# Fifteen rounds of substitution in an antibody Fv against a DNA ligase BRCT domain

The target is the BRCT domain of the DNA ligase from *Idiomarina loihiensis*.

Target sequence: VQSDRLSGNTYVITGTLSTMTRDEAKSALEALGAKVASSVSKKTTALVAGENAGSKLTKAQSLGLDILDENALAELLSD

Starting antibody Fv, heavy and light variable domains: VH: QVQLVQSGSELKKPGASVKVSCKASGYKRKLRVINWVRQAPGQGLEWMGWIFAIFGRQTYAQGFTGRFVFSLDTSVSTAYLQISSLKAEDTAVYYCARYMFKRDRKTNRYVFEAVWGQGTTVTVSS VL: DIQMTQSPSTLSASVGDRVTITCRASQSIIYFLAWYQQKPGKAPKLLIYKASILESGVPSRFSGSGSGTEFTLTISSLQPDDFATYYCQQLIYSPYTFGQGTKLEIK

The predicted pose of the binder on its target:
Amino acid sequence: VQSDRLSGNTYVITGTLSTMTRDEAKSALEALGAKVASSVSKKTTALVAGENAGSKLTKAQSLGLDILDENALAELLSD
Amino acid sequence: QVQLVQSGSELKKPGASVKVSCKASGYKRKLRVINWVRQAPGQGLEWMGWIFAIFGRQTYAQGFTGRFVFSLDTSVSTAYLQISSLKAEDTAVYYCARYMFKRDRKTNRYVFEAVWGQGTTVTVSS
Amino acid sequence: DIQMTQSPSTLSASVGDRVTITCRASQSIIYFLAWYQQKPGKAPKLLIYKASILESGVPSRFSGSGSGTEFTLTISSLQPDDFATYYCQQLIYSPYTFGQGTKLEIK
């Protein structure tokens, strides 16, 4: 763990990212102290949605969660 | 205040090279992501690509995979666009831009901001 | 790549008019759309993000709507300062393409 900047935050990643793999995204978020979960819940801070995000996107929208595109993810991962 | 300040206008001959700089100020953290946008005279905005320093990765839009090179020096918070073997059609204004997504601690919502440099005019003529 | 198509390409209008500019995406971008205003010689200025959220400092006569593939920028009562070129940009997947622009001219 490189940092605690995102400590207390939980993300779900779904769909295909164009500039990184899901594992790269997961590892980068975890290095900043975040948790990366496999399913969306009310405790989820935001859903990171790539192309063809599917049913997790629908659930995140229905729960009123923030949805981050890949550009937002890139900024989140910036120091 | 977060700002992107670009280097001054350039007048170049075909075949030369140019390096446009884009310096970030007012950031608390090191600059790691910059987008580049081109606007030819009388034309619309064209996304050229971006550089993402965490993975050492640049992405170039179709048409910019060759003579265009993005780089980023995080120690001085400065991004660069280098164009080699300049052609007349490279005449354009080149913008750097950063899209900022910050979590507002009071509302727990993401706020979006777009910060643009002032533009650098590159003119390529005989 | 996601193609963004704006209409109209040029719009002539008078001060006080209600004007509408549309932007269509070739596939769903959900709400990841920004609207920009650009005046000659200046960098683009963000007006609206997430399709409908007004950027701080932007006059309330500007509004945005839409989701999925169809989006609209509306100026409810055109002012002299609003004559400019307007661009939409999708921000869901790279390449982060722009629409071709709409030039709003004084009649």

Every structure here is computed, and every statement about binding is a prediction from a modelled interface, not a measurement.

## Heavy Tyr110 to Lys, light Tyr93 to Asp

With heavy Tyr110 to Lys and light Tyr93 to Asp, the binder may well bind the target less avidly than the starting design, which stays the running best. Residues are numbered sequentially along each chain.

Heavy Tyr110, in CDR-H3, hydrogen-bonds to target Tyr11, makes a backbone hydrogen bond to target Asp66, and packs against target Asp66 and Leu68. Light Tyr93, in CDR-L3, rests on target Gly50 and Glu51. The model places neither replacement reliably. Asp93 would bring a negative charge near target Glu51, a plausible source of repulsion, but the two effects cannot be separated.

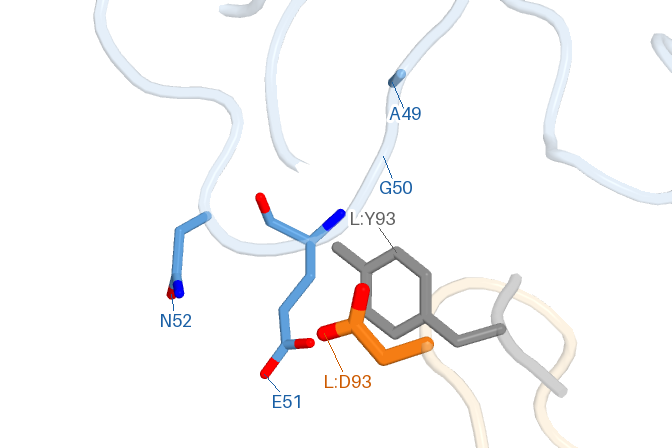
Light Tyr93 to Asp in close-up, with the old side chain in gray, the new one in orange and target residues Ala49, Gly50, Glu51 and Asn52 in blue. The close-ups each come from a single predicted structure, whose polar contacts are dashed; the text follows the consensus of the predictions, so the two can differ.

## Heavy Arg103 to Phe, light Phe32 to Leu

The predicted interaction between the target and the variant with heavy Arg103 to Phe and light Phe32 to Leu is essentially unaffected. Neither substitution is carried forward.

Heavy Arg103, in CDR-H3, hydrogen-bonds to target Asn9; Phe103 packs on target Thr45 instead. Light Phe32, in CDR-L1, packs on target Ile67, which the shorter Leu32 only grazes. Perhaps the new packing at Thr45 offsets what is lost, though the pair was tried only together.

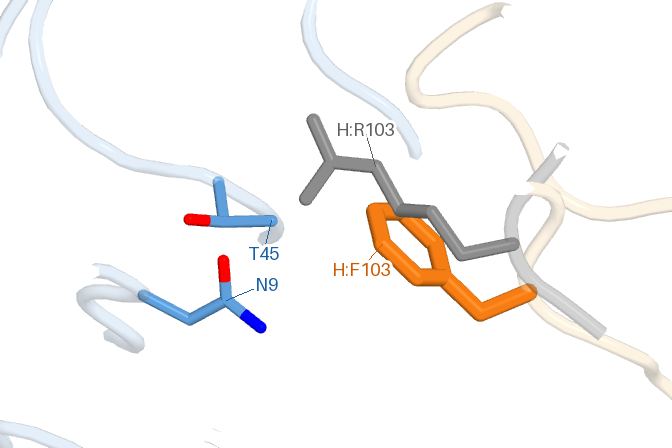
Heavy Arg103 to Phe in close-up, with target residues Asn9 and Thr45.

## Heavy Arg32 to Tyr, heavy Phe52 to Gly, light Tyr96 to Ile

Put heavy Arg32 to Tyr, heavy Phe52 to Gly and light Tyr96 to Ile together, and the binder is now expected to bind the target less readily. The running best remains the starting design.

Heavy Arg32, in CDR-H1, packs on target Ser78. Heavy Phe52, in CDR-H2, covers target Met20, Ala74 and Leu77. Light Tyr96, in CDR-L3, packs on target Asn71 and hydrogen-bonds to its backbone. None of the three new residues gets a dependable placement. Glycine has no side chain with which to replace the packing of Phe52, which may contribute to the loss; the trial cannot say how much.

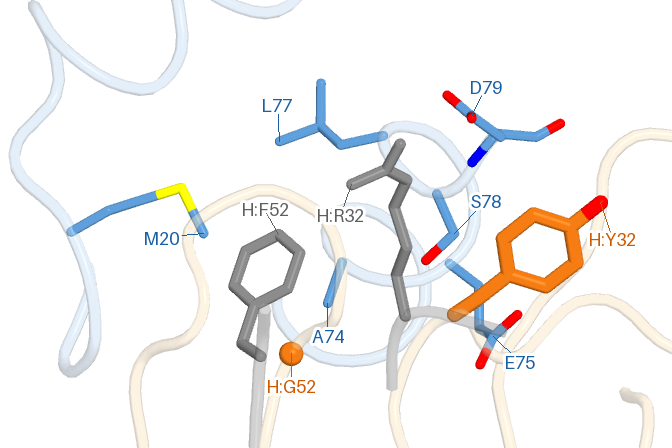
Heavy Arg32 to Tyr and heavy Phe52 to Gly in close-up, the variant laid onto the earlier design's pose, with target residues Met20, Ala74, Glu75, Leu77, Ser78 and Asp79.

## Light Tyr93 to Phe

Per the model, light Tyr93 to Phe probably impairs recognition of the target, so Tyr93 stays in the running best.

This substitution removes a single hydroxyl group. Tyr93 packs on target Gly50 and Glu51, and no hydrogen bond from it is seen in the model. Phe93 cannot be placed with confidence, so its contacts cannot be compared. The contacts do not explain the result.

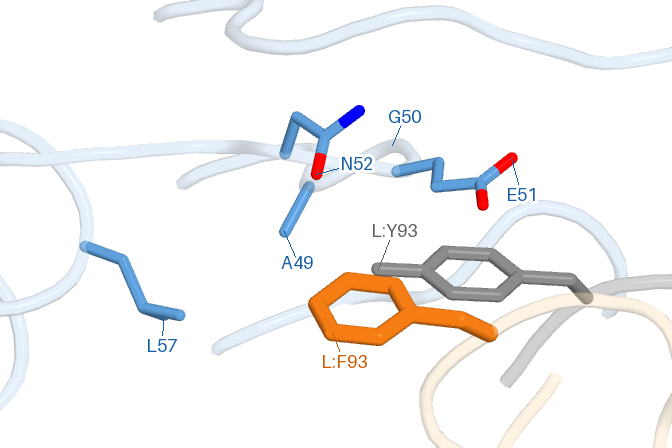
Light Tyr93 to Phe in close-up, with target residues Ala49, Gly50, Glu51, Asn52 and Leu57.

## Light Ser94 to His

Predicted binding to the target is what is examined for the light Ser94 to His variant, and the result is a gain over the running best. His94 is carried forward.

Ser94, in CDR-L3, hydrogen-bonds to target Ser18, and so does His94. Histidine is larger and still polar, but the recorded contact is the same before and after, so it does not account for the improvement.

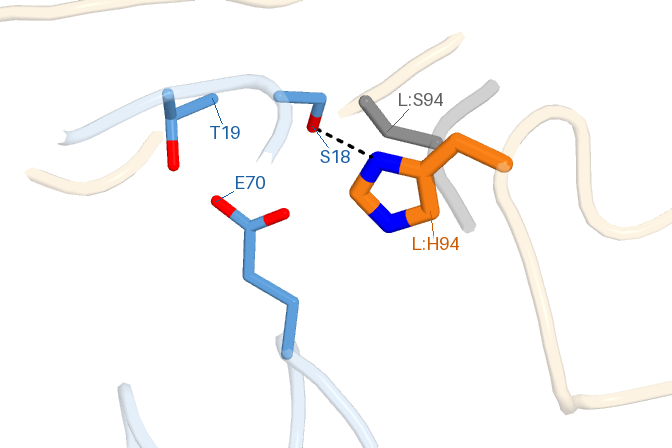
Light Ser94 to His in close-up, with target residues Ser18, Thr19 and Glu70.

## Heavy Val33 to Arg

With heavy Val33 to Arg, the binder may well bind the target less avidly. Val33 is kept.

Heavy Val33, in CDR-H1, packs on target Ala74 and Glu75. An arginine might be imagined pairing with the acidic Glu75, but the model offers no trustworthy position for it. A likely reason is that a long, charged side chain is a poor substitute for a compact nonpolar one beside Ala74.

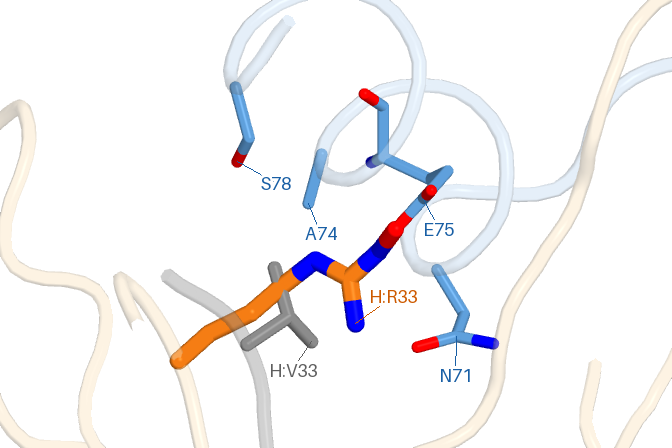
Heavy Val33 to Arg in close-up, with target residues Asn71, Ala74, Glu75 and Ser78.

## Heavy Val33 to Leu, light Tyr93 to Gly

The predicted interaction between the target and the variant with heavy Val33 to Leu and light Tyr93 to Gly benefits. Both substitutions enter the running best.

Leu33 stays nonpolar and packs on target Glu75, though its contact with Ala74 is no longer seen. Gly93 makes only marginal contact with target Ser18 and Glu51. Elsewhere, heavy Phe101 gains packing on target Leu68 and Glu75, and light Tyr31 on target Ile67, while heavy Phe52 loses Met20 and heavy Ile54 loses Leu77. The gains may outweigh the losses, but credit cannot be divided between the two substitutions.

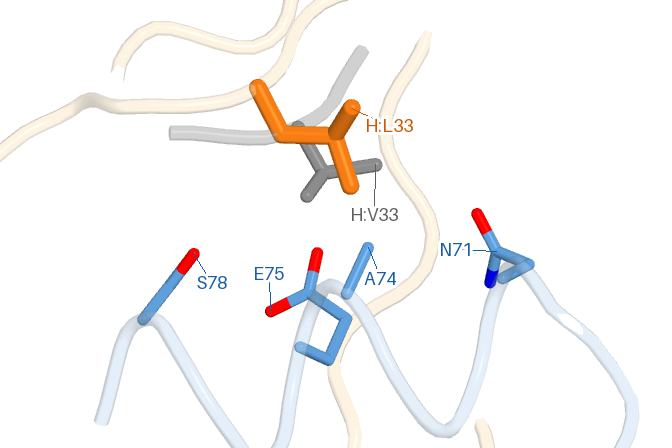
Heavy Val33 to Leu in close-up, with target residues Asn71, Ala74, Glu75 and Ser78.

## Heavy Phe55 to Tyr

Swap heavy Phe55 to Tyr, and the binder is now predicted to bind the target less readily. Phe55 stays.

Phe55, in CDR-H2, packs on target Met20 and Glu24. Tyr55 keeps Met20 and adds a side-chain hydrogen bond to the backbone of Glu24. Neighbouring heavy-chain residues even gain contacts with target Ala74, Met20 and Leu77. The added hydroxyl may cost more in lost water contacts than its hydrogen bond repays.

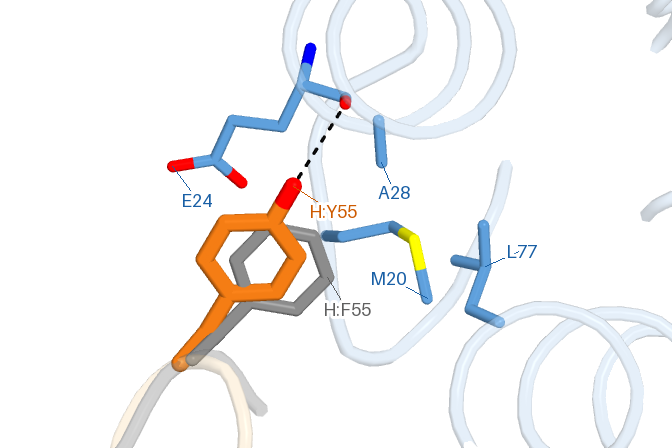
Heavy Phe55 to Tyr in close-up, with target residues Met20, Glu24, Ala28 and Leu77.

## Heavy Arg29 to Tyr, heavy Phe101 to Ser

Per the model, heavy Arg29 to Tyr with heavy Phe101 to Ser probably leaves recognition of the target about as it was. The running best is unchanged.

Heavy Arg29, in CDR-H1, packs on target Asp79 and forms a salt bridge with it; Tyr29 has no lasting contact. Heavy Phe101, in CDR-H3, spans target Leu68, Ala72, Glu75 and Leu76, whereas Ser101 keeps only Ala72. New contacts arise elsewhere: heavy Leu33 on Ala74, heavy Arg98 on Glu75, and a hydrogen bond from light Tyr96 to the backbone of Asn71. These may compensate for the losses.

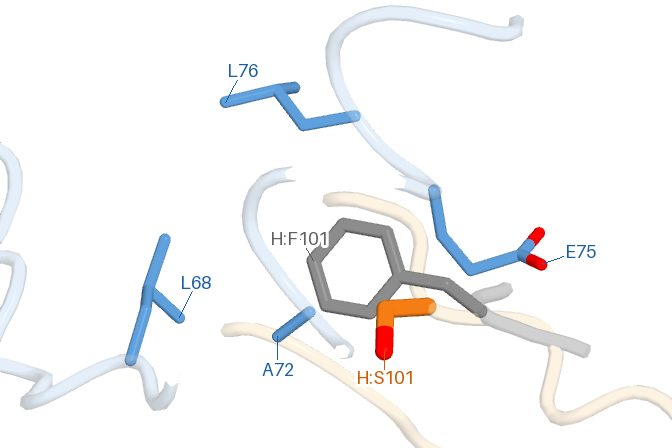
Heavy Phe101 to Ser in close-up, with target residues Leu68, Ala72, Glu75 and Leu76.

## Heavy Phe52 to Trp, light Ile30 to Leu

Predicted binding to the target is examined for the variant with heavy Phe52 to Trp and light Ile30 to Leu, and the result is a loss relative to the running best. Neither substitution is kept.

Trp52 looks well connected, packing on target Met20, Ala74 and Leu77 and hydrogen-bonding to Ser78, where Phe52 had only Ala74. Leu30, in CDR-L1, packs on target Leu57 just as Ile30 did. However, heavy Trp50 loses target Asn71 and light His94 loses its packing on Ser18. The bulkier ring may disturb its neighbours, though the paired substitution leaves this uncertain.

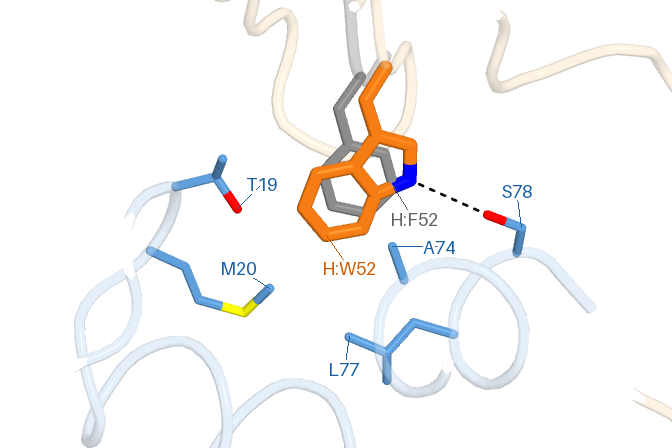
Heavy Phe52 to Trp in close-up, with target residues Thr19, Met20, Ala74, Leu77 and Ser78.

## Heavy Phe101 to Ala, light Gly93 to Ser, light His94 to Ser

With heavy Phe101 to Ala, light Gly93 to Ser and light His94 to Ser, the binder may well bind the target more avidly. All three are carried forward, which returns light position 94 to its starting residue.

Ala101 gives up the broad packing of Phe101 and only brushes target Asp79. Ser93 hydrogen-bonds to and packs on target Glu51, where Gly93 made slight contact. Ser94 keeps the backbone hydrogen bond to target Ser18 but loses the packing of His94. Heavy Phe52 also regains target Met20 and Leu77. A small polar side chain plausibly suits the surface near Glu51, but no single substitution can claim the gain.

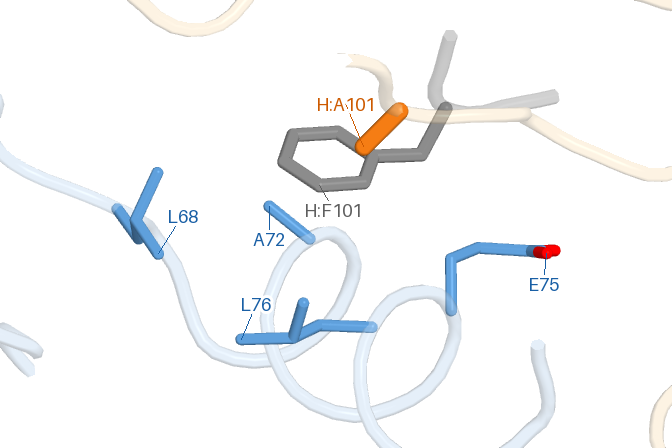
Heavy Phe101 to Ala in close-up, with target residues Leu68, Ala72, Glu75 and Leu76.

## Heavy Phe55 to Tyr, light Phe32 to Asn

The predicted interaction between the target and the variant with heavy Phe55 to Tyr and light Phe32 to Asn suffers badly. Both phenylalanines remain.

Tyr55 again hydrogen-bonds to the backbone of target Glu24 and packs on Met20 and Glu24, but loses Ala28. Light Phe32 packs on target Ile67, Leu68 and Asp69; Asn32 holds none of them steadily. Heavy Tyr99 also loses its backbone hydrogen bond to Glu75, and light Gln27 its hydrogen bond to Glu51. Polar asparagine is probably a poor match for Ile67 and Leu68, although the two substitutions are not separated here.

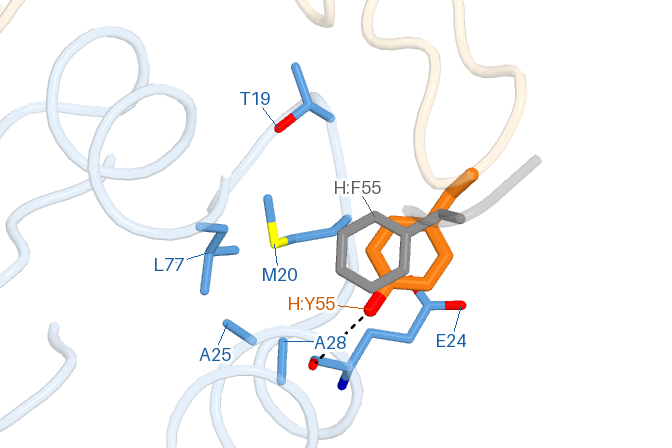
Heavy Phe55 to Tyr in close-up, with target residues Thr19, Met20, Glu24, Ala25, Ala28 and Leu77.

## Heavy Phe52 to Tyr

Change heavy Phe52 to Tyr, and the binder is now predicted to bind the target far less readily. Phe52 stays.

Tyr52 keeps target Met20 and Ala74, adds Thr19, and hydrogen-bonds to the backbone of Ala74, but loses Leu77. Heavy Phe55 loses Ala28, and the hydrogen bonds from heavy Tyr99 to Glu75 and light Gln27 to Glu51 disappear. A polar hydroxyl may be costly in this largely nonpolar patch.

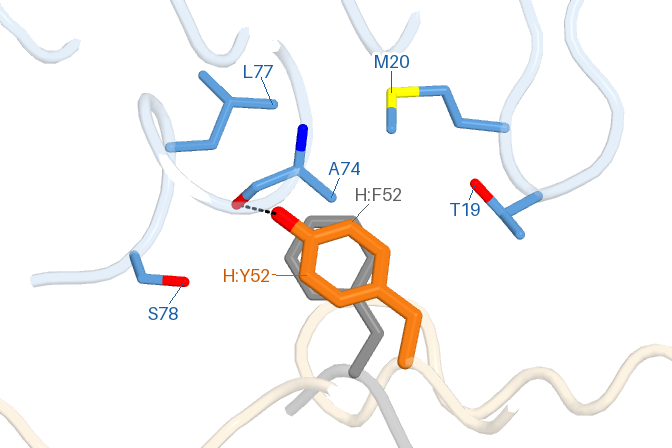
Heavy Phe52 to Tyr in close-up, with target residues Thr19, Met20, Ala74, Leu77 and Ser78.

## Heavy Tyr99 to Phe, heavy Phe112 to Arg

Per the model, heavy Tyr99 to Phe with heavy Phe112 to Arg probably enhances recognition of the target. Both join the running best.

Phe99, in CDR-H3, loses the packing on target Asn71 but keeps the backbone hydrogen bond to Glu75. Phe112, also in CDR-H3, packs on target Ala72. Arg112 retains that contact and adds a salt bridge with Asp69 and a hydrogen bond to Asn71. The opposite charges of Arg112 and Asp69 offer a likely reason for the gain, though Phe99 came with it.

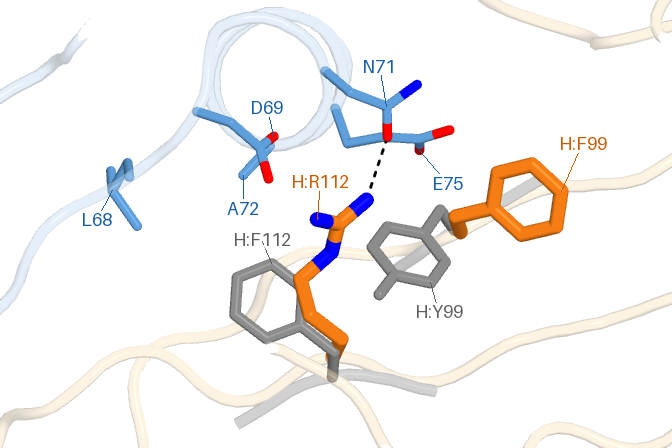
Heavy Phe112 to Arg and heavy Tyr99 to Phe in close-up, with target residues Leu68, Asp69, Asn71, Ala72 and Glu75.

## Heavy Thr59 to Gly, heavy Arg109 to Asn

Predicted binding to the target is examined for the variant with heavy Thr59 to Gly and heavy Arg109 to Asn, and the result is a large loss relative to the running best. Neither is kept.

Heavy Thr59, in CDR-H2, scarcely meets target Thr19, and Gly59 has no stable contact. Heavy Arg109, in CDR-H3, hydrogen-bonds to the backbone of target Gly64 and packs on Asp66; Asn109 keeps only the packing. Losing the positive charge near Asp66 may matter more than losing Thr59, but the pair does not prove it.

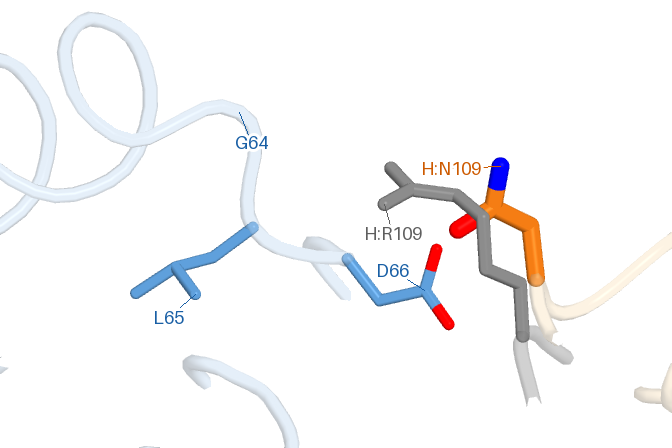
Heavy Arg109 to Asn in close-up, with target residues Gly64, Leu65 and Asp66.

## The final design

The overall best is the variant that introduced heavy Phe99 and Arg112. It differs from the start by heavy Val33 to Leu, Tyr99 to Phe, Phe101 to Ala and Phe112 to Arg, and by light Tyr93 to Ser. It is predicted to bind far better than the starting design.

Final sequence: VH: QVQLVQSGSELKKPGASVKVSCKASGYKRKLRLINWVRQAPGQGLEWMGWIFAIFGRQTYAQGFTGRFVFSLDTSVSTAYLQISSLKAEDTAVYYCARFMAKRDRKTNRYVREAVWGQGTTVTVSS VL: DIQMTQSPSTLSASVGDRVTITCRASQSIIYFLAWYQQKPGKAPKLLIYKASILESGVPSRFSGSGSGTEFTLTISSLQPDDFATYYCQQLISSPYTFGQGTKLEIK

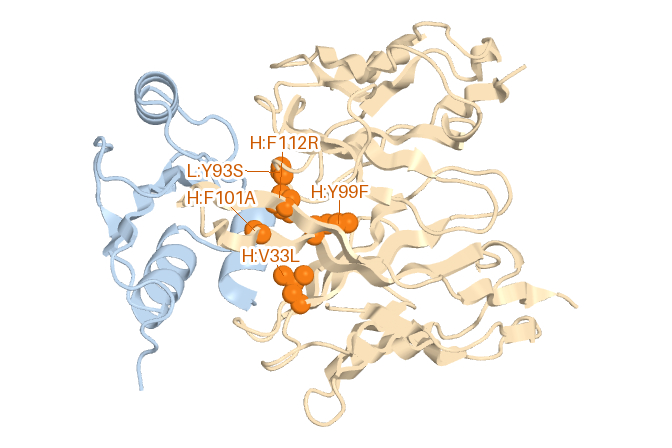
The whole final complex, with the target in pale blue, the binder in pale orange and the side chains that differ from the start as orange spheres.

## What this target wants from a binder

The predictions favor a nonpolar heavy-chain patch over target Met20, Ala74 and Leu77. Phenylalanine is the best residue tried at heavy 52 and 55: tyrosine alone lowers the prediction at each, despite new hydrogen bonds. At heavy 33, leucine appears in an improved pair, while arginine alone does worse.

Around this patch, positive charge should meet the target's acids. Heavy Arg112 reaches Asp69, and heavy Arg109 lies by Asp66; both are supported only by paired trials. In the final model, heavy Arg57 and Arg98 pair with Glu24 and Glu75, and light Lys50 with Asp66, though none of these three was tested by substitution.

On the light chain, position 93 seems to prefer something small near Glu51: glycine and serine occur in improved combinations, phenylalanine alone does worse, and aspartate does worse in a pair. Position 32 calls for a nonpolar side chain facing Ile67 and Leu68; leucine is tolerated in a pair, while asparagine features in a large loss. Heavy 101 does not need a large ring.

What to avoid, then, is polarity in the nonpolar patch, negative charge near Glu51, and judging a substitution by its new contacts alone.